# A Helical Minibinder Against a Bacterial Zinc Ribbon Protein

The target, a bacterial C4-type zinc ribbon domain-containing protein: MKGKMNPQVTILLKLHKLEKNGNGVGKVKDFRSLEKHLDPTLLKRYQKLKERKGTAVAVLENGVCSGCQMVYPDSHEMLRYKNFIRTCEYCGRLLVVTERASKTSVA

The starting minibinder, 66 residues long: PPFPDFSSMGLSQDDLDDEYHLFVLNVPVEELRDPRFLREMLRFLRRRMSPRAFRAAVRSVRRRLQ

A model of the two together, with the target as the first chain:
């Protein structure tokens, strides 16, 4: 299938996972190996956020930014697109929307 | 062509440049390959981004088209 996810999104998701698993300690090489593949402007923003907030990437989980825990309503237009790189309106992190808010159990 | 207008959001020029760059990274490559779309997008961005940021966005587009 030729419609692969944007490589920049893939890299950000991997960086997010590294950030969750013990940010920076003993993992400098893992971060740098991923960072070198970021678009240079995106890298600059990533590093600035990591320095200022400790983590730079957030994922939208059940309508909640994993970086700052602010809630996005289900009708928010930014939540309608998958695999997009956004800016969180509240914390400024690089917000990755991996899939639109799915209905949890209807009941 | 409907391009986002971030100028009304009260952003600093640096933040505005960042948002336009993210927009560029989110454009499907199929649209970037359309010469009319690409030309209109670059004209729009040139008027709104700092020269340094605009050149960086152009480099990002070129990288995606290779």
């Amino acid at each position: 299938m030729k419609g692969k996810m944007n490589p920049q999104v893939t890299i950000l998701l991997k960086l997010h996972k590294l950030e969750k698993n013990g940010n920076g300690v003993g993992k400098v090489k893992d971060f740098r190996s991923l960072e070198k593949h970021l678009d240079p402007t995106l890298l600059k923003r990533y590093q600035k956020l990591k320095e200022r907030k400790g983590t730079a990437v957030a994922v939208l989980e059940n309508g909640v930014c994993s970086g700052c825990q602010m809630v996005y309503p289900d009708s928010h237009e930014m939540l309608r697109y998958k695999n997009f790189i956004r800016t969180c309106e509240y914390c400024g992190r690089l917000l990755v929307v991996t899939e639109r808010a799915s209905k949890t159990s209807v009941a | 062509p409907p391009f986002p207008d971030f100028s009304s959001m009260g952003l600093s020029q640096d933040d505005l440049d960042d948002e336009y760059h993210l927009f560029v990274l989110n454009v499907p490559v199929e649209e970037l390959r359309d010469p009319r779309f690409l030309r209109e997008m670059l004209r729009f961005l040139r008027r709104r981004m700092s020269p340094r940021a605009f050149r960086a966005a152009v480099r990002s587009v070129r990288r995606r088209l290779q």

The site on the target combined a helical stretch (Pro40, Thr41, Leu42, Arg45), strand residues (Arg86, Thr87, Leu94) and loop residues (Asn6, Asp39, Phe84, Ile85). The starting binder met it mainly through Asp18, Glu19, His21, Leu22, Leu25 and Asn26 of helix 1, while Ser60 and Arg63 of helix 4 engaged the target's Asp39.

All structures and changes in binding described here came from computational modelling, not from measurement. Each design carried one mutation and was compared with the incumbent, the best design up to that point.

## Along helix 1

The mutation of glutamate 19 to tyrosine was predicted to weaken binding relative to the starting design. Glu19 had formed a hydrogen bond with the target's Thr87. With tyrosine in its place the binder could not be positioned reliably, so the contacts offered no explanation, and glutamate stayed.

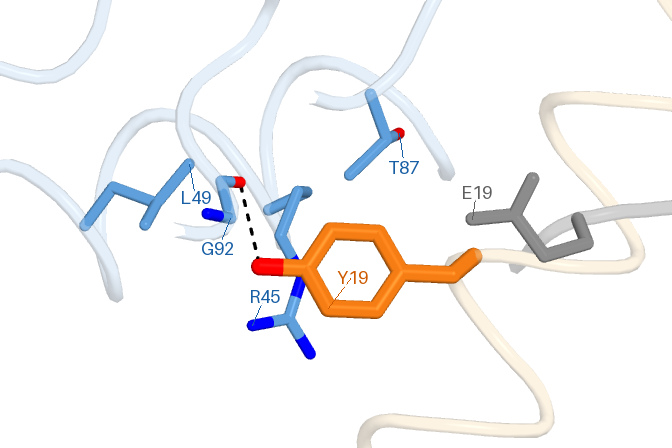
Glutamate 19 to tyrosine, with the old side chain in gray, the new one in orange, and the target's Arg45, Leu49, Thr87 and Gly92 in blue. In every panel, a dashed line is a polar contact in that particular model; some don't hold up in repeat predictions, and the text doesn't count them.

In the leucine 16 to arginine variant, predicted recognition of the target was far better. Neither side chain made lasting contact with the target, so direct interactions did not account for the gain. An arginine among the acidic residues of helix 1 may have steadied the helix, but that remained conjecture. This design became the incumbent, and Arg16 was carried forward.

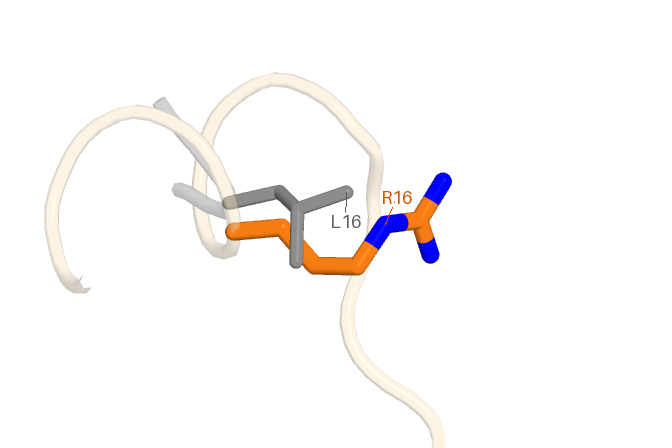
Leucine 16 to arginine, with no target residue near enough to be shown.

For the binder carrying leucine 25 to histidine, the modelled association was disfavored relative to the incumbent. Leu25 had rested against the target's Asp39 and Leu42, with its backbone hydrogen-bonded to Asn6. Histidine kept these contacts and added a hydrogen bond to Thr41, but the binder's His21 lost its bond to Asp39. A polar ring was probably a poorer neighbor for Leu42, and may have disturbed the bonding nearby.

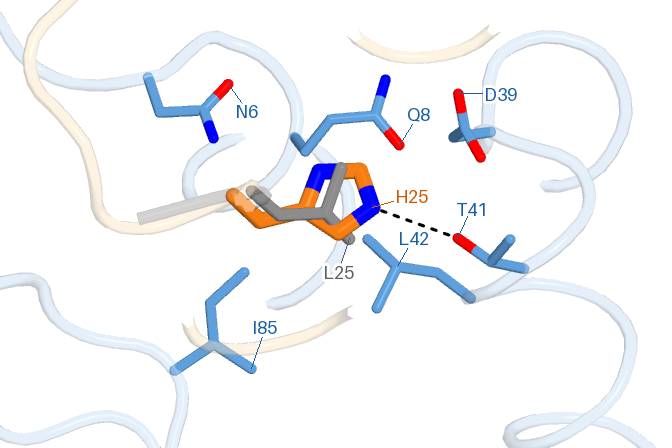
Leucine 25 to histidine, among the target's Asn6, Gln8, Asp39, Thr41, Leu42 and Ile85.

The binder bearing glutamate 19 to arginine was predicted to underperform the incumbent by a wide margin. In the incumbent, Glu19 formed a salt bridge with the target's Arg45 as well as the hydrogen bond to Thr87. Arginine lost both and only grazed Glu89. The binder's Asp18 took up a salt bridge with Arg45, but this apparently could not compensate for reversing the charge beside a positive target residue.

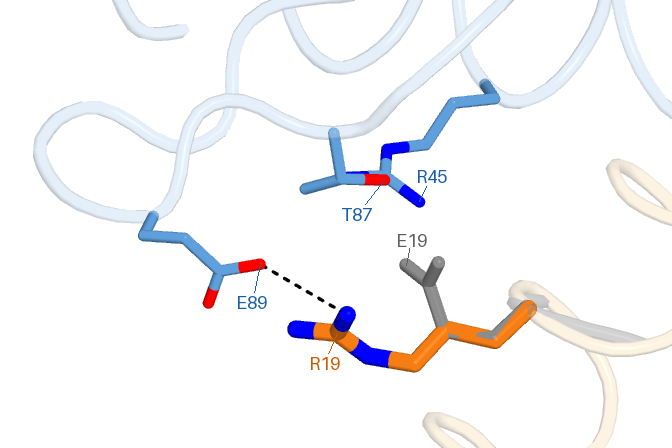
Glutamate 19 to arginine, near the target's Arg45, Thr87 and Glu89.

The mutation of aspartate 18 to glutamine left predicted binding essentially unchanged. Asp18 had leaned against the target's Arg45, and glutamine made only glancing contact with it. Since the charge could be removed at no evident cost, the aspartate seemed to have contributed little. The incumbent stood.

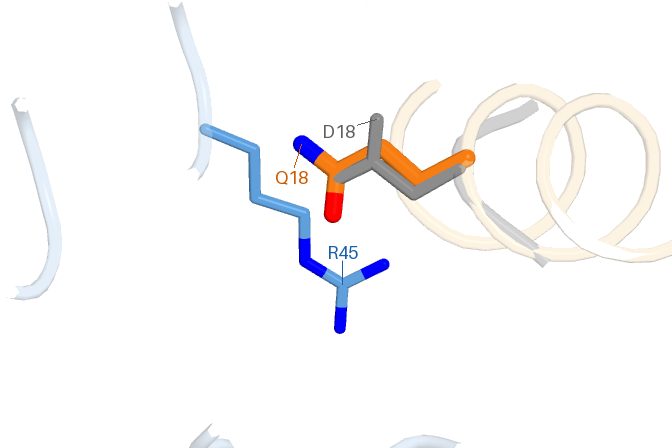
Aspartate 18 to glutamine, beside the target's Arg45.

In the leucine 22 to lysine variant, computed recognition was far poorer. Lysine preserved the leucine's contacts with the target's Ile85 and Arg86 and added a hydrogen bond to Thr87. Elsewhere, the binder's Asp18 paired with Arg45, His21 settled against Asp39 and Leu25 reached Ile85. These additions were probably outweighed by the cost of placing a positive charge against nonpolar Ile85 and close to Arg86.

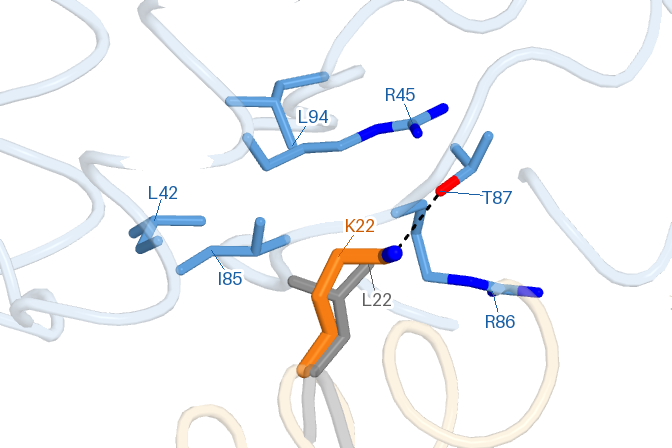
Leucine 22 to lysine, with the target's Leu42, Arg45, Ile85, Arg86, Thr87 and Leu94.

For the binder carrying leucine 25 to isoleucine, the predicted association was on par with the incumbent. Isoleucine retained the backbone bond to the target's Asn6 and the contacts with Asp39 and Leu42, and it also touched Gln8, while the binder's Asp18 slipped away from Arg45. An aliphatic side chain of the same size appeared to serve equally well. Leucine remained.

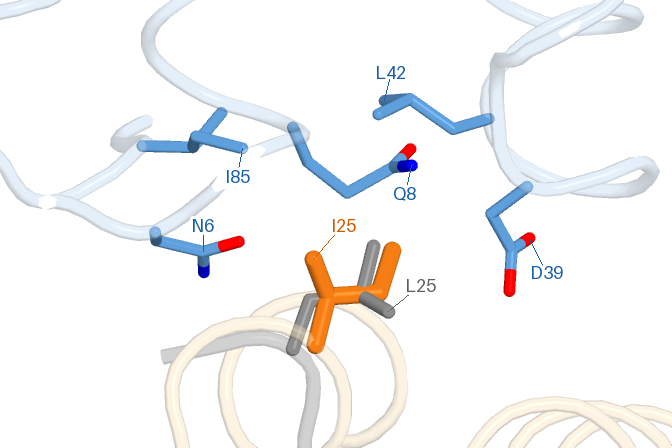
Leucine 25 to isoleucine, among the target's Asn6, Gln8, Asp39, Leu42 and Ile85.

## The surface around Arg45 and the binder's helix 2

The binder bearing aspartate 18 to phenylalanine outperformed the incumbent in the predictions. Where aspartate had reached only the target's Arg45, the ring lay against Thr41, Leu42, Arg45, Thr87 and Leu94. Around it, the binder's Asp15 gained a salt bridge with Arg45, Glu19 drew closer to Thr87, and His21 to Asp39.

The leucines, the threonine methyl groups and the arginine's hydrocarbon stem offered a largely nonpolar surface, and covering it was the likely source of the gain. The design, now carrying Arg16 and Phe18, became the incumbent.

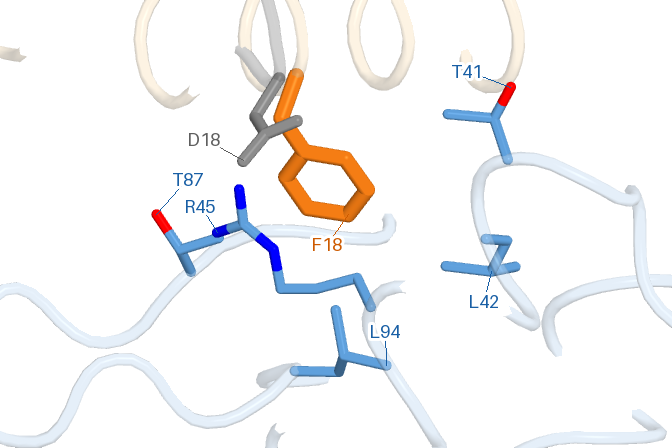
Aspartate 18 to phenylalanine, with the target's Thr41, Leu42, Arg45, Thr87 and Leu94.

The mutation of phenylalanine 18 to methionine weakened predicted binding relative to the new incumbent. Methionine still met the target's Thr41, Leu42 and Arg45 but no longer reached Thr87 or Leu94. The binder's Glu19 gained a salt bridge with Arg86 and a hydrogen bond to the backbone of Thr87, without making up the difference. A slender, flexible chain seemed to cover this surface less well than a ring.

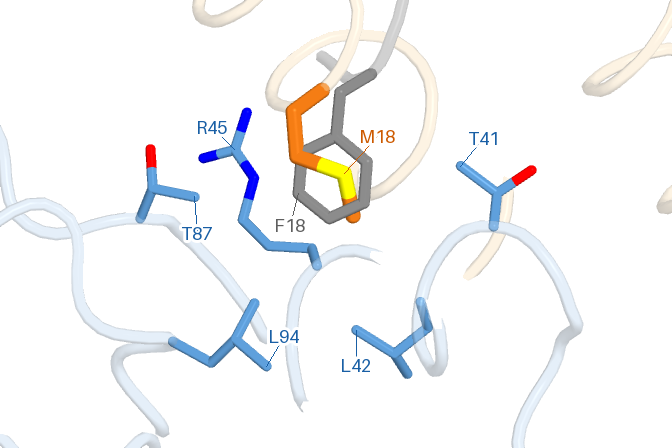
Phenylalanine 18 to methionine, facing the target's Thr41, Leu42, Arg45, Thr87 and Leu94.

In the glutamate 30 to leucine variant, modelled recognition was intact but no better. This helix 2 position had no persistent contact with the target in either form, so the added nonpolar surface apparently found nothing to cover. Glutamate was retained.

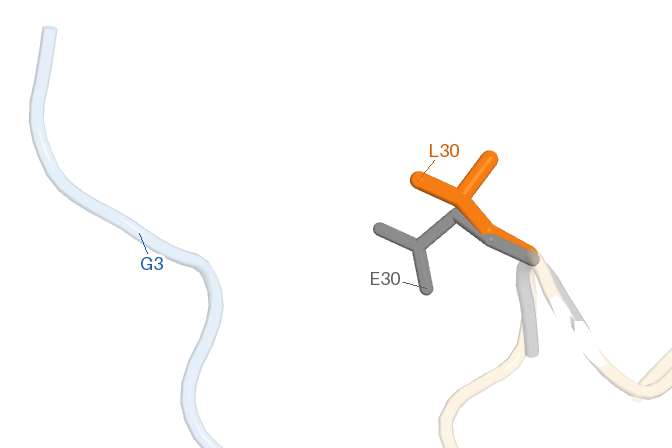
Glutamate 30 to leucine, with the target's Gly3.

For the binder carrying phenylalanine 18 to tryptophan, the computed association was about as favorable as the incumbent's. The indole lay against the target's Thr41, Leu42, Arg45 and Leu94, and met Thr87 through a hydrogen bond. However, the binder's Asp15 lost its salt bridge with Arg45, and Glu19 no longer pressed against Thr87. The larger ring seemed to span the same surface, with gains and losses roughly cancelling, and Phe18 stayed.

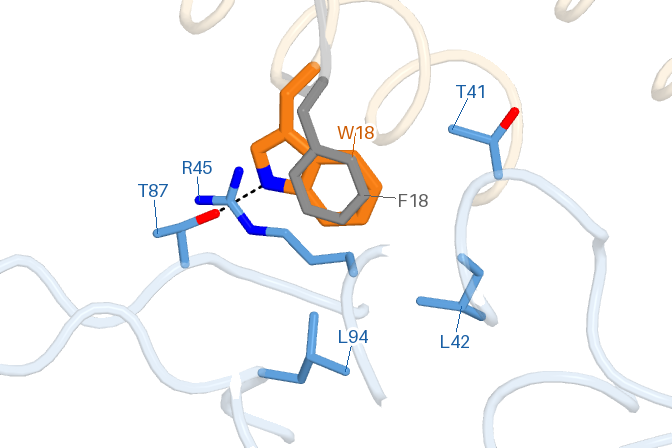
Phenylalanine 18 to tryptophan, against the target's Thr41, Leu42, Arg45, Thr87 and Leu94.

## The loops around Asp39 and Phe84

The binder bearing asparagine 26 to tyrosine was predicted to fall far short of the incumbent. Asn26 had rested on the target's Phe84 and hydrogen-bonded to the backbone of Ile85. Such a bond depends on a side chain's length and direction, and a bulky phenol may have been unable to reproduce it. The variant yielded no trustworthy bound arrangement, however, so the cause remained uncertain.

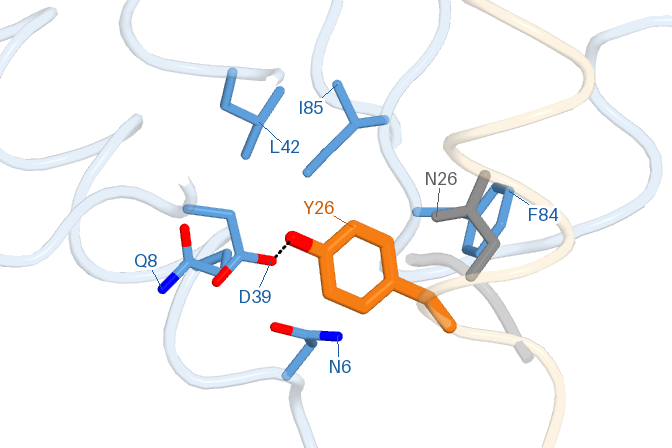
Asparagine 26 to tyrosine, near the target's Asn6, Gln8, Asp39, Leu42, Phe84 and Ile85.

The mutation of histidine 21 to arginine greatly weakened predicted binding. His21 had hydrogen-bonded to the target's Asp39 while fitting against both Asp39 and Thr41. Arginine formed a salt bridge with Asp39 and both touched and hydrogen-bonded to Thr41, but the binder's Phe18 and Glu19 lost their close fit against Thr87. The longer side chain may have shifted helix 1, and it also brought a further positive charge to an aspartate already paired with the binder's Arg63.

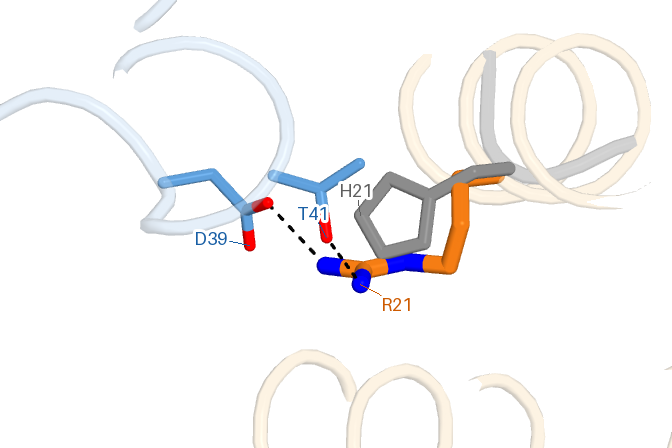
Histidine 21 to arginine, beside the target's Asp39 and Thr41.

In the serine 60 to tyrosine variant, predicted recognition was about the same as the incumbent's. From helix 4, serine had hydrogen-bonded to the target's Asp39, whereas tyrosine lay against that residue and bonded to Asn6. The binder's Phe18 and Glu19 loosened from Thr87, and Leu25 from Asp39. The exchange appeared even, which also suggested that looser packing at Thr87 could not alone explain the penalty for Arg21. Serine was kept.

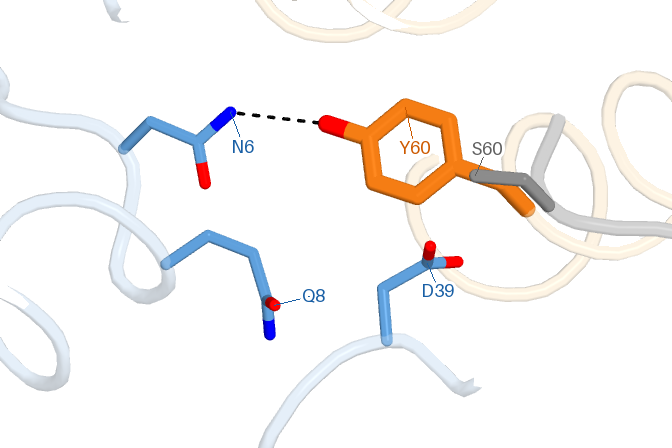
Serine 60 to tyrosine, with the target's Asn6, Gln8 and Asp39.

For the binder carrying leucine 25 to tyrosine, the modelled association was strongly disfavored. Tyrosine kept the leucine's contacts, spread onto the target's Asn6 and Gln8, and added a hydrogen bond to Asp39, so lost contacts did not explain the result. Taken with histidine and isoleucine, it suggested that this position suited a compact aliphatic group, and that polar rings paid for crowding or burial despite their extra bonds.

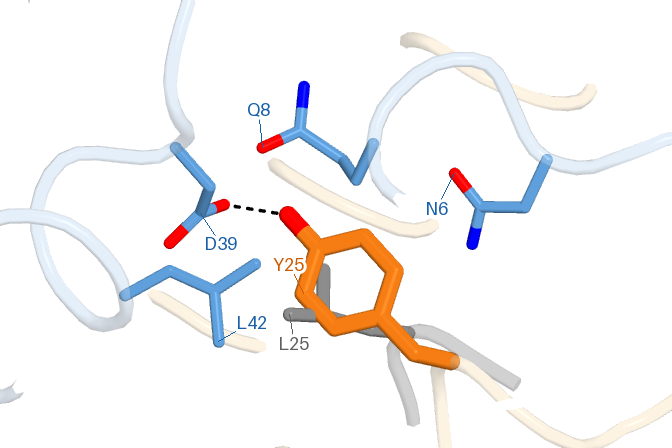
Leucine 25 to tyrosine, among the target's Asn6, Gln8, Asp39 and Leu42.

## The binder's surface beyond the site

The binder bearing phenylalanine 23 to tryptophan performed like the incumbent in the predictions. Although its helix 1 neighbor Leu22 lay in the interface, position 23 did not consistently touch the target with either ring. The extra bulk apparently had nothing to act on, and phenylalanine remained.

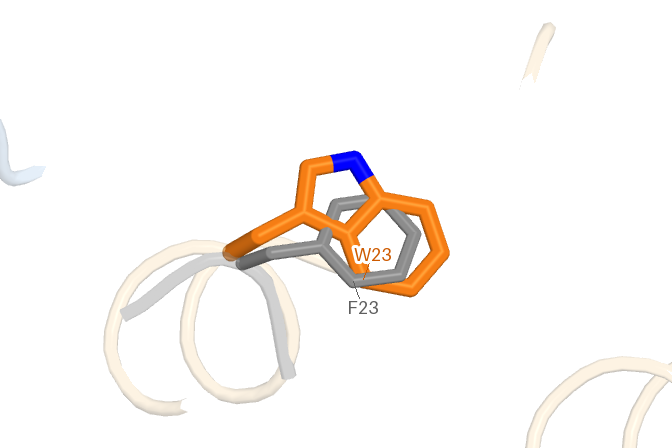
Phenylalanine 23 to tryptophan, with no target residue within drawing range.

The mutation of glutamate 30 to valine made no appreciable difference to computed binding. Like glutamate and leucine, valine formed no stable contact with the target, which suggested that the charge at this position mattered little to recognition. The incumbent was unchanged.

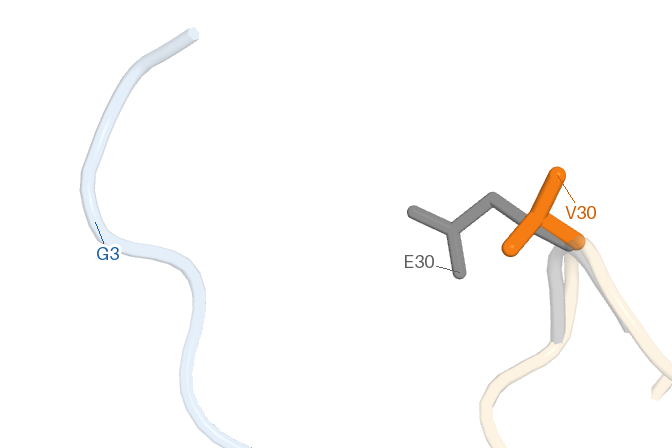
Glutamate 30 to valine, shown with the target's Gly3.

## The complex and its requirements

The best design overall carried leucine 16 to arginine and aspartate 18 to phenylalanine. Its interface was modelled with confidence, and it was predicted to bind far better than the starting design.

Its sequence: PPFPDFSSMGLSQDDRDFEYHLFVLNVPVEELRDPRFLREMLRFLRRRMSPRAFRAAVRSVRRRLQ

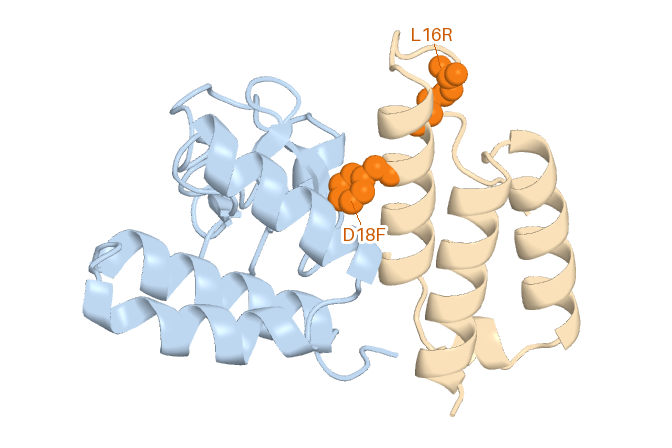
The whole final complex, with the target in pale blue, the binder in pale orange, and the side chains of Arg16 and Phe18 as orange spheres.

The predictions favored a binder whose helix 1 presented nonpolar side chains of suitable shape. Position 18 was best served by phenylalanine or tryptophan, spanning the target's Thr41, Leu42, Arg45, Thr87 and Leu94. Position 22 favored leucine against Ile85 and Arg86, and position 25 leucine or isoleucine against Asp39 and Leu42.

Among the polar contacts, they favored keeping the binder's Glu19 at Thr87, His21 at Asp39, and Asn26 at Phe84 and the Ile85 backbone. The binder's Asp15 and Arg63 formed salt bridges with Arg45 and Asp39 respectively, though neither was varied. Arginine at 16 was strongly favored without a direct contact to explain it, while positions 23, 30 and 60 tolerated the substitutions tried.

The changes to avoid, by these predictions, were arginine or lysine where they were tried at 19, 21 and 22, tyrosine at 19 or 26, polar rings at 25, and giving up the ring at 18. An added hydrogen bond or salt bridge did not rescue a side chain that otherwise appeared ill suited to its surroundings.